# A nanobody at the end of a phosphoesterase helix

The surface this nanobody covers on an Enterococcus phosphoesterase comprises the end of a helix, the loop that follows it and the neighboring strands.

Target sequence: MKALIVSDSHGATEELQLLRQRYEGIVDVMLHCGDSELPEDHPALQGFQVVNGNRDLYGSTFQEEYLNEIKGTTIYMVHGHWHGIKYSFKKVANRAKELNATIVCFGHSHVREASMVDQVLCINPGSFRFPKRYLEKSYVILTCDEHTNIVRFYDEKHKEINKFEISK

Starting nanobody: QVQLVESGGGLVQAGGSLRLSCVVSGSTLNALSSGWYRQAPGKQRELVAAITSSGGTLYVDSVKGRFTISKDNAKKTVYLQMNSLKPEDTADYFCNLAFRSGGLEVVWGQGTQVTVSS

The predicted pose of the binder on its target:
Amino acid sequence: MKALIVSDSHGATEELQLLRQRYEGIVDVMLHCGDSELPEDHPALQGFQVVNGNRDLYGSTFQEEYLNEIKGTTIYMVHGHWHGIKYSFKKVANRAKELNATIVCFGHSHVREASMVDQVLCINPGSFRFPKRYLEKSYVILTCDEHTNIVRFYDEKHKEINKFEISK
Amino acid sequence: QVQLVESGGGLVQAGGSLRLSCVVSGSTLNALSSGWYRQAPGKQRELVAAITSSGGTLYVDSVKGRFTISKDNAKKTVYLQMNSLKPEDTADYFCNLAFRSGGLEVVWGQGTQVTVSS
């Protein structure tokens, strides 16, 4: 399973559309962890599964939580603004676990990170527009096979910044 | 209303086997996954095994090769076959069901006690 994960694009419309075009048809799923600040039917969001963020427009129809099984991997996604993710990942990891997911993706903090919390792989792709703590705007390509989960962070020029490899 | 009832717990000698059952009542048209969890006294509830609607399975390392999760959709039942039981497996065992009903919903059973004596 291969997933594109991006978050907190805050109206970076052309950049998001180019990212979609780059990975459309290459990955199994495209995930946006919220705060796109775009309407649901915007062309830049085509093909993305999108969750509602705290900066998204009032009355938007984005789902609050996403859950799906893709090629044997169950992924949970939420923006994280109700989950204290700036303090701890325990709350989002617990929700993912009770939904029987092994991976949770979220955003909100604009700080890219991958870590294991309570047997759940927690992924924040960082912000595609306004990164915090680090200089690079970023997104993730997640690769999951039978034995390994690999989280690769890329900058906006598609250069690999960092990699986290975790045995299943 | 979706409800879960566990059964099959009890007292067993180390090295023995038990089969837990979780019977689902009510509508499960949008079921996504089910899991078995356990909670020992004074500890937090932990995942043991999970099964998705497509039949994909997940096990924690401490039970791999000893426990098997399965389901029977016709009987609306999720099973946990526990072999080679150890005193460390002593806990209350709970099943859950994750399903879609407007949003993502999770329901839990009341649990069944498993006690493994040396």

Numbering is sequential along each chain and follows no antibody scheme. The target's helix presents Arg95, Lys97, Glu98 and Leu99, its strands Leu67, Glu69 and Thr74, and its loops Glu65, Asn100 and Thr102.

All structures and binding effects here are computed, not measured. Each step makes one substitution in the incumbent, the best binder so far.

## Around the target's Asn100

Q: In CDR1, binder Ser33 rests against target Asn100 and hydrogen-bonds to it and to the Leu99 backbone. Does changing serine 33 to leucine improve binding?

A: No, predicted binding declines sharply. No reliable pose emerges, but leucine cannot make those bonds and may be too large.

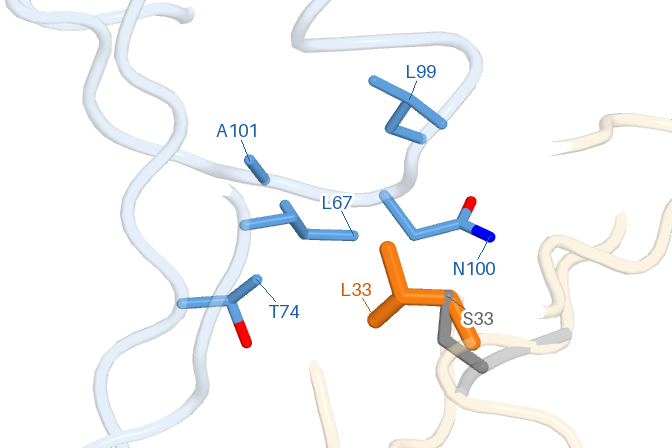
Serine 33 to leucine is overlaid on the earlier pose near target Leu99 and Asn100, with the old side chain gray, the new orange and the target blue. Throughout, dashed lines are the polar contacts of just the one model drawn; the text counts only contacts that most of the models share.

Q: In CDR3, binder Asn96 hydrogen-bonds to target Asn100 and the Glu98 backbone. Would the asparagine 96 to arginine variant bind the target better or worse?

A: Far worse than the incumbent, in the prediction, and the binder's placement is uncertain. Arginine probably overshoots partners that a short amide reaches neatly.

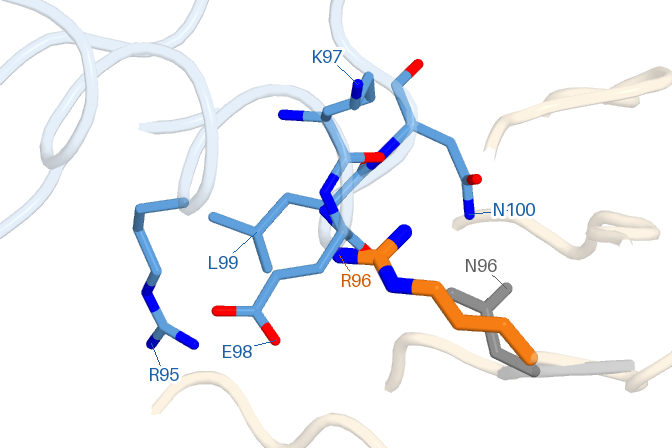
Asparagine 96 to arginine is overlaid on the earlier pose near target Glu98 and Asn100.

## The CDR2 and CDR3 flanks

Q: Binder Gly56, in CDR2, only grazes target Glu69. If we change glycine 56 to isoleucine, does binding go down?

A: Yes, computed binding drops steeply, with no dependable pose. So faint a contact does not explain this; perhaps the loop needs a backbone shape that glycine allows.

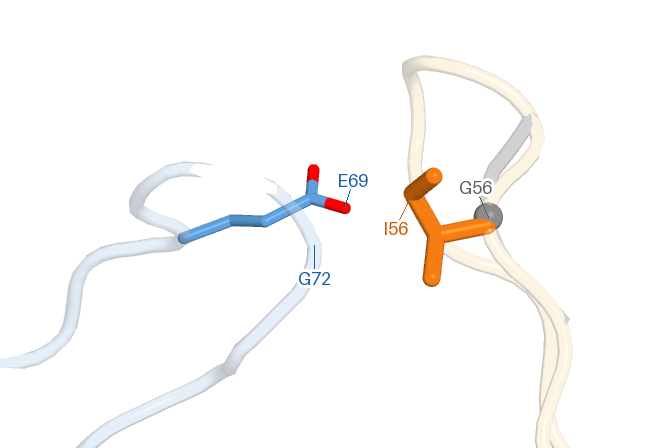
Glycine 56 to isoleucine is superimposed on the earlier pose beside target Glu69 and Gly72.

Q: Binder Leu104, in CDR3, lies against target Glu65, Leu67 and Leu99, while its backbone hydrogen-bonds to Arg95. What's the verdict on leucine 104 to asparagine?

A: Unfavorable: much weaker predicted binding, and no convincing pose. A polar amide is presumably poor company for the target's leucines.

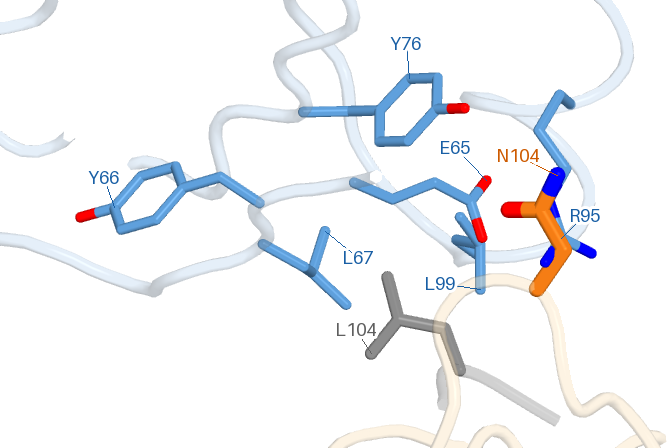
Leucine 104 to asparagine is placed on the earlier pose among target Glu65, Leu67, Arg95 and Leu99.

## The base of CDR2

Q: Binder Ala50 sets its methyl group against target Asn100. Does alanine 50 to valine raise binding?

A: It does, by a large predicted margin, and this variant becomes the incumbent. Val50 still touches Asn100. The binder's Leu47 backbone gains a hydrogen bond to target Gln119 and its Trp108 meets target Glu98, although its Ser33 loses the bond to target Leu99. Valine may fill spare room and settle the framework closer.

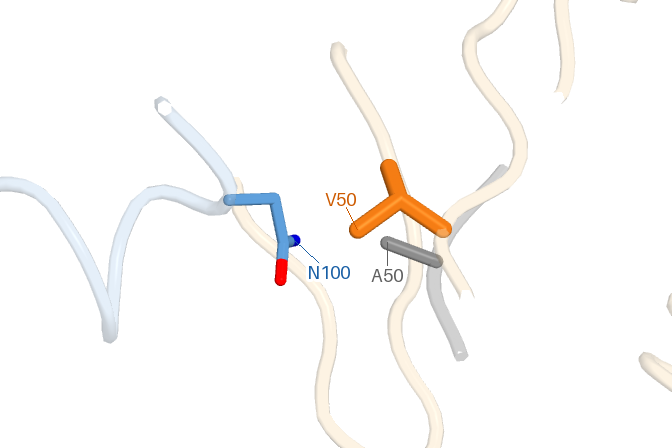
Alanine 50 to valine is shown beside target Asn100.

Q: With binder Val50 now against target Asn100, how does valine 50 to tyrosine change affinity?

A: It is predicted to lower it greatly, leaving no trustworthy pose. Space that accommodates valine probably cannot hold an aromatic ring.

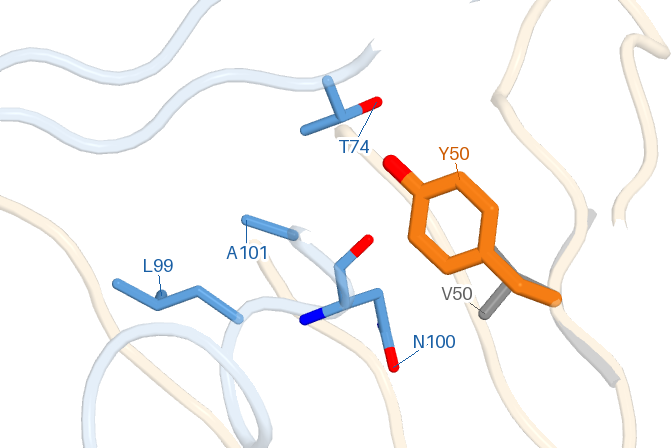
Valine 50 to tyrosine is overlaid on the earlier pose near target Thr74, Leu99 and Asn100.

## CDR3 against the helix

Q: Binder Leu104 still covers target Glu65, Leu67 and Leu99. Does leucine 104 to glutamine improve on the incumbent?

A: No, modelled binding declines heavily and the pose is unresolved. Glutamine is longer than asparagine yet also fares badly, suggesting that polarity is the shared problem.

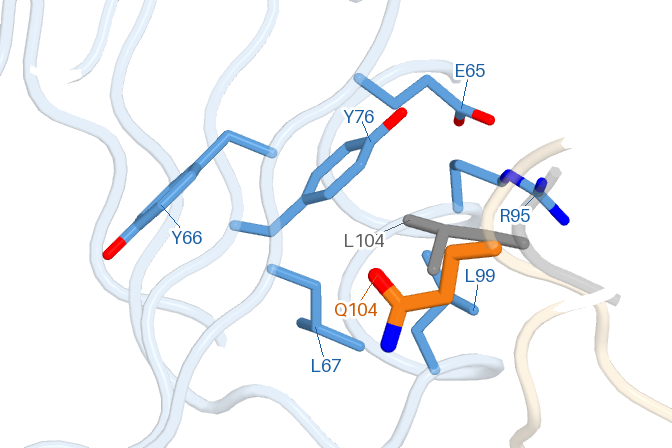
Leucine 104 to glutamine is superimposed on the earlier pose near target Glu65, Leu67 and Leu99.

Q: Nearby, binder Val106 leans on target Glu98 and Leu99. Would the valine 106 to asparagine variant bind better or worse?

A: Much worse, by the computation, with no clear placement. The size changes little, so the likely cost is losing a nonpolar partner for Leu99.

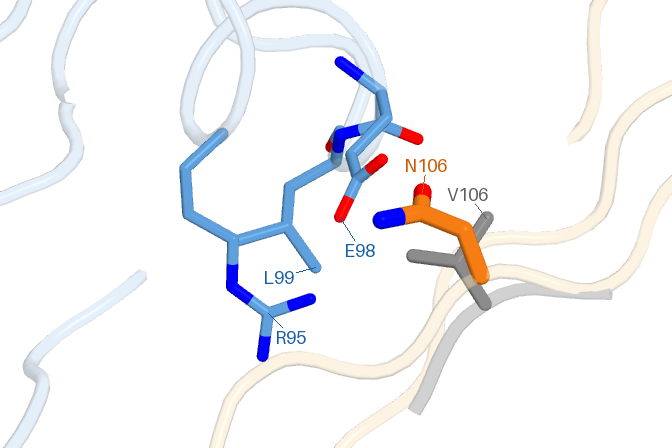
Valine 106 to asparagine is placed on the earlier pose beside target Glu98 and Leu99.

Q: Back at the target's Glu65, Leu67 and Leu99, if we change the binder's leucine 104 to isoleucine, does binding go down?

A: Yes, predicted binding drops a long way. Yet Ile104 keeps those contacts and the backbone bond to target Arg95, and also reaches target Tyr66. The contacts do not account for the loss; branching nearer the backbone may strain the fit.

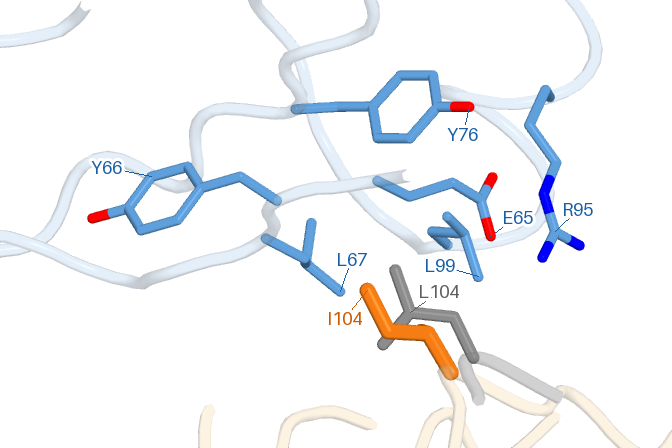
Leucine 104 to isoleucine is shown among target Glu65, Tyr66, Leu67, Arg95 and Leu99.

## From the target's Glu69 to the helix end

Q: Binder Ser54, in CDR2, hydrogen-bonds to target Glu69. What's the verdict on serine 54 to alanine?

A: Indifferent: no real change in predicted binding, so the incumbent keeps serine. Ala54 loses the bond and merely brushes Glu69. Water may satisfy that carboxylate about as well as serine does.

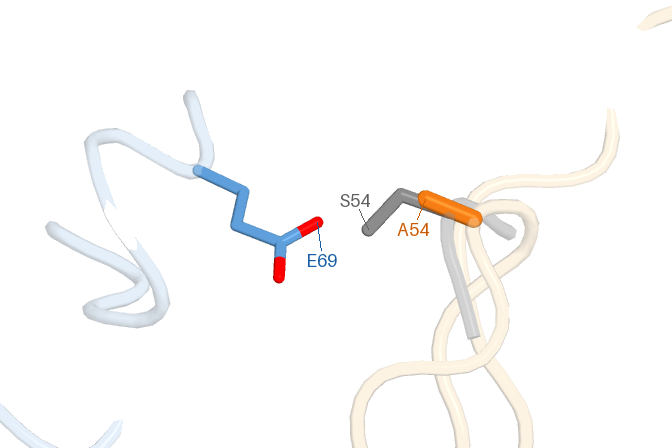
Serine 54 to alanine is shown next to target Glu69.

Q: Binder Ala98, in CDR3, touches target Leu99. Does alanine 98 to valine raise binding?

A: It does, according to the prediction, and Val98 joins Val50 in the incumbent. Its partner remains Leu99, which the larger nonpolar side chain probably covers more fully.

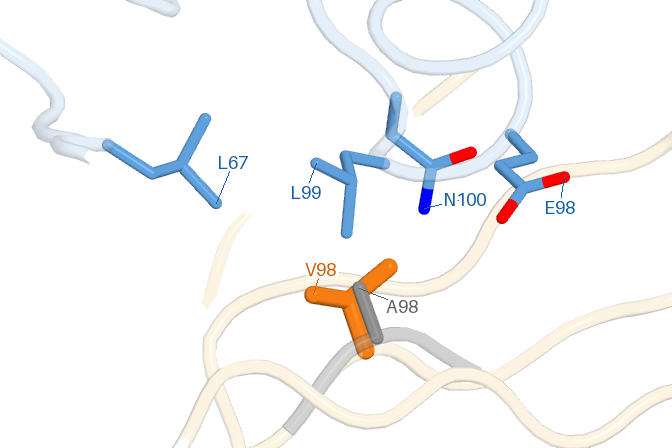
Alanine 98 to valine is shown with target Leu67, Glu98, Leu99 and Asn100.

Q: Binder Val50 still abuts target Asn100. How does valine 50 to leucine change affinity?

A: It lowers the computed affinity markedly. Leu50 stays against Asn100, which binder Val98 now touches too, so lost contacts are no explanation. Taken with alanine and tyrosine, this suggests a narrow tolerance of size and shape around valine.

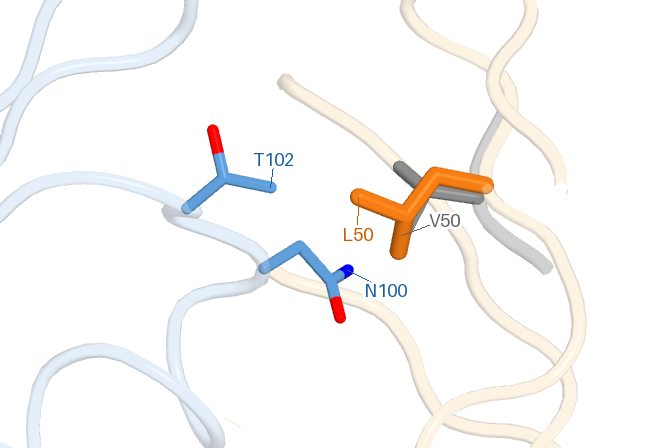
Valine 50 to leucine is shown beside target Asn100 and Thr102.

Q: Binder Val98 rests on target Leu99. Does valine 98 to threonine improve binding?

A: No, predicted binding declines severely, although Thr98 keeps that contact and adds hydrogen bonds to target Asn100 and the Glu98 backbone. The two side chains are similarly shaped, so stripping water from the hydroxyl may cost more than the bonds repay.

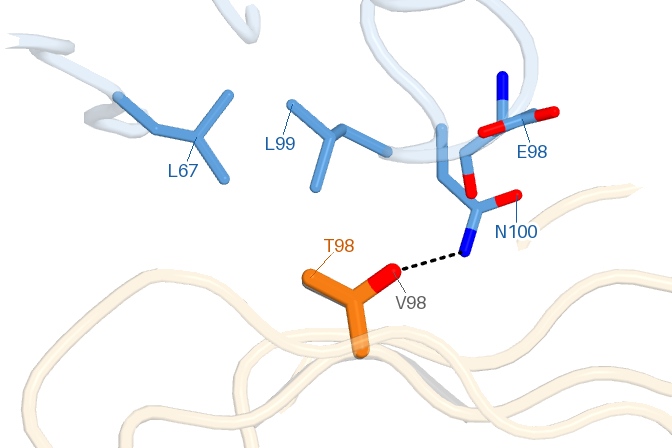
Valine 98 to threonine is shown with target Glu98, Leu99 and Asn100.

## Across the strands and helix

Q: Binder Thr52, in CDR2, both touches and hydrogen-bonds to target Glu69. Would the threonine 52 to phenylalanine variant bind better or worse?

A: Far worse than the incumbent, as modelled. The ring contacts target Glu69 and Thr74, but the hydrogen bond disappears and binder Leu58 leaves target Thr102. Its bulk probably displaces this edge of the interface.

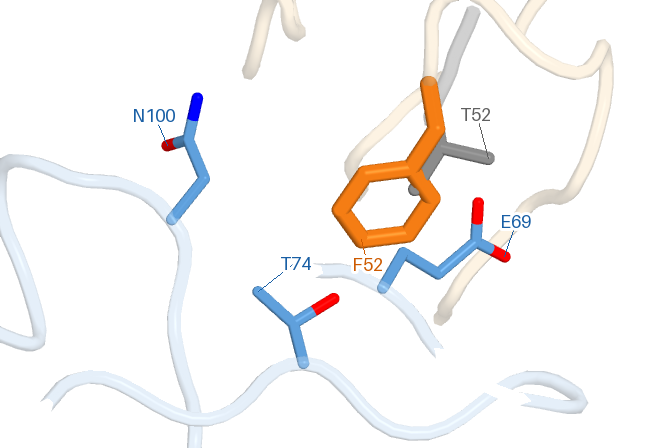
Threonine 52 to phenylalanine is shown near target Glu69 and Thr74.

Q: Binder Ser33 still nestles against target Asn100 and hydrogen-bonds to it. If we change serine 33 to phenylalanine, does binding go down?

A: Yes, expected binding plunges, and no credible pose remains. As with leucine, a bulky nonpolar group seems unsuited to this polar spot.

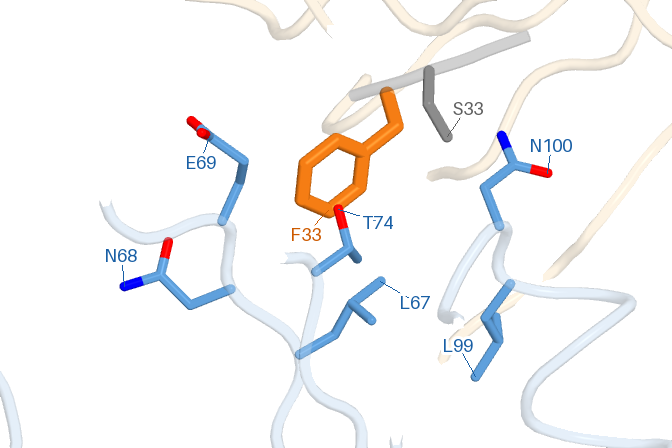
Serine 33 to phenylalanine is overlaid on the earlier pose near target Leu67, Leu99 and Asn100.

Q: Binder Val106 spans target Glu98 and Leu99. What's the verdict on valine 106 to phenylalanine?

A: Unfavorable: far weaker predicted binding. Phe106 retains Glu98 but loses Leu99. Binder Val98 gains contact with target Asn100, while the binder's Tyr37, Leu104 and Trp108 lose their packing against target Lys97, Glu65 and Glu98, respectively. The ring may wedge the surfaces apart.

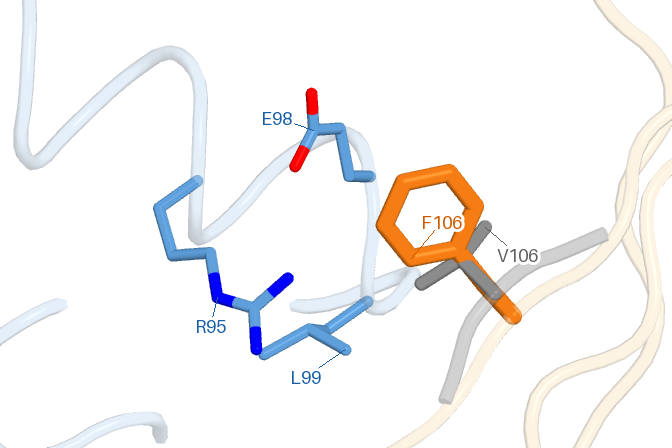
Valine 106 to phenylalanine is shown beside target Arg95, Glu98 and Leu99.

## The whole interface

The best design overall carries alanine 50 to valine and alanine 98 to valine. It is predicted to bind far better than the start, with a confidently modelled interface.

Final nanobody: QVQLVESGGGLVQAGGSLRLSCVVSGSTLNALSSGWYRQAPGKQRELVAVITSSGGTLYVDSVKGRFTISKDNAKKTVYLQMNSLKPEDTADYFCNLVFRSGGLEVVWGQGTQVTVSS

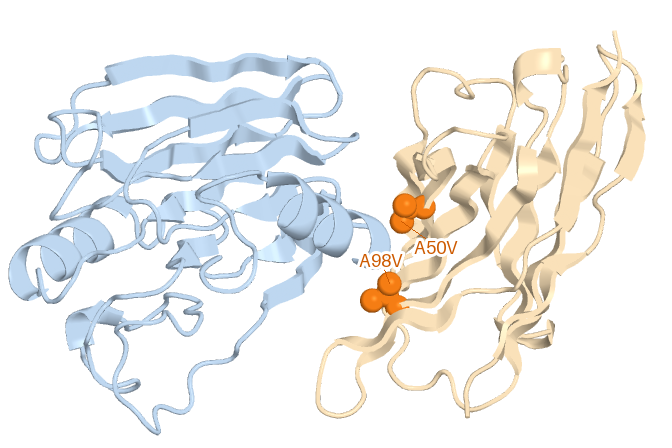
The final complex shows the target in pale blue and the binder in pale orange, with binder Val50 and Val98 as orange spheres.

What does this target want from a binder? Around its Asn100, the predictions favor short polar partners, the binder's Ser33 and Asn96. Binder Tyr37 also hydrogen-bonds there, though no step tests it. They favor compact nonpolar packing too: binder Val50 against target Asn100, and binder Val98, Leu104 and Val106 around target Leu99. Near target Glu69, they favor keeping binder Thr52 and Gly56, while position 54 accepts serine or alanine.

The predictions disfavor bulky replacements at binder positions 33, 50, 52, 56, 96 and 106, and polar ones at 98, 104 and 106, even where new hydrogen bonds form. Shape appears to matter alongside hydrophobicity, since leucine is a poor substitute for valine at 50, as is isoleucine for leucine at 104.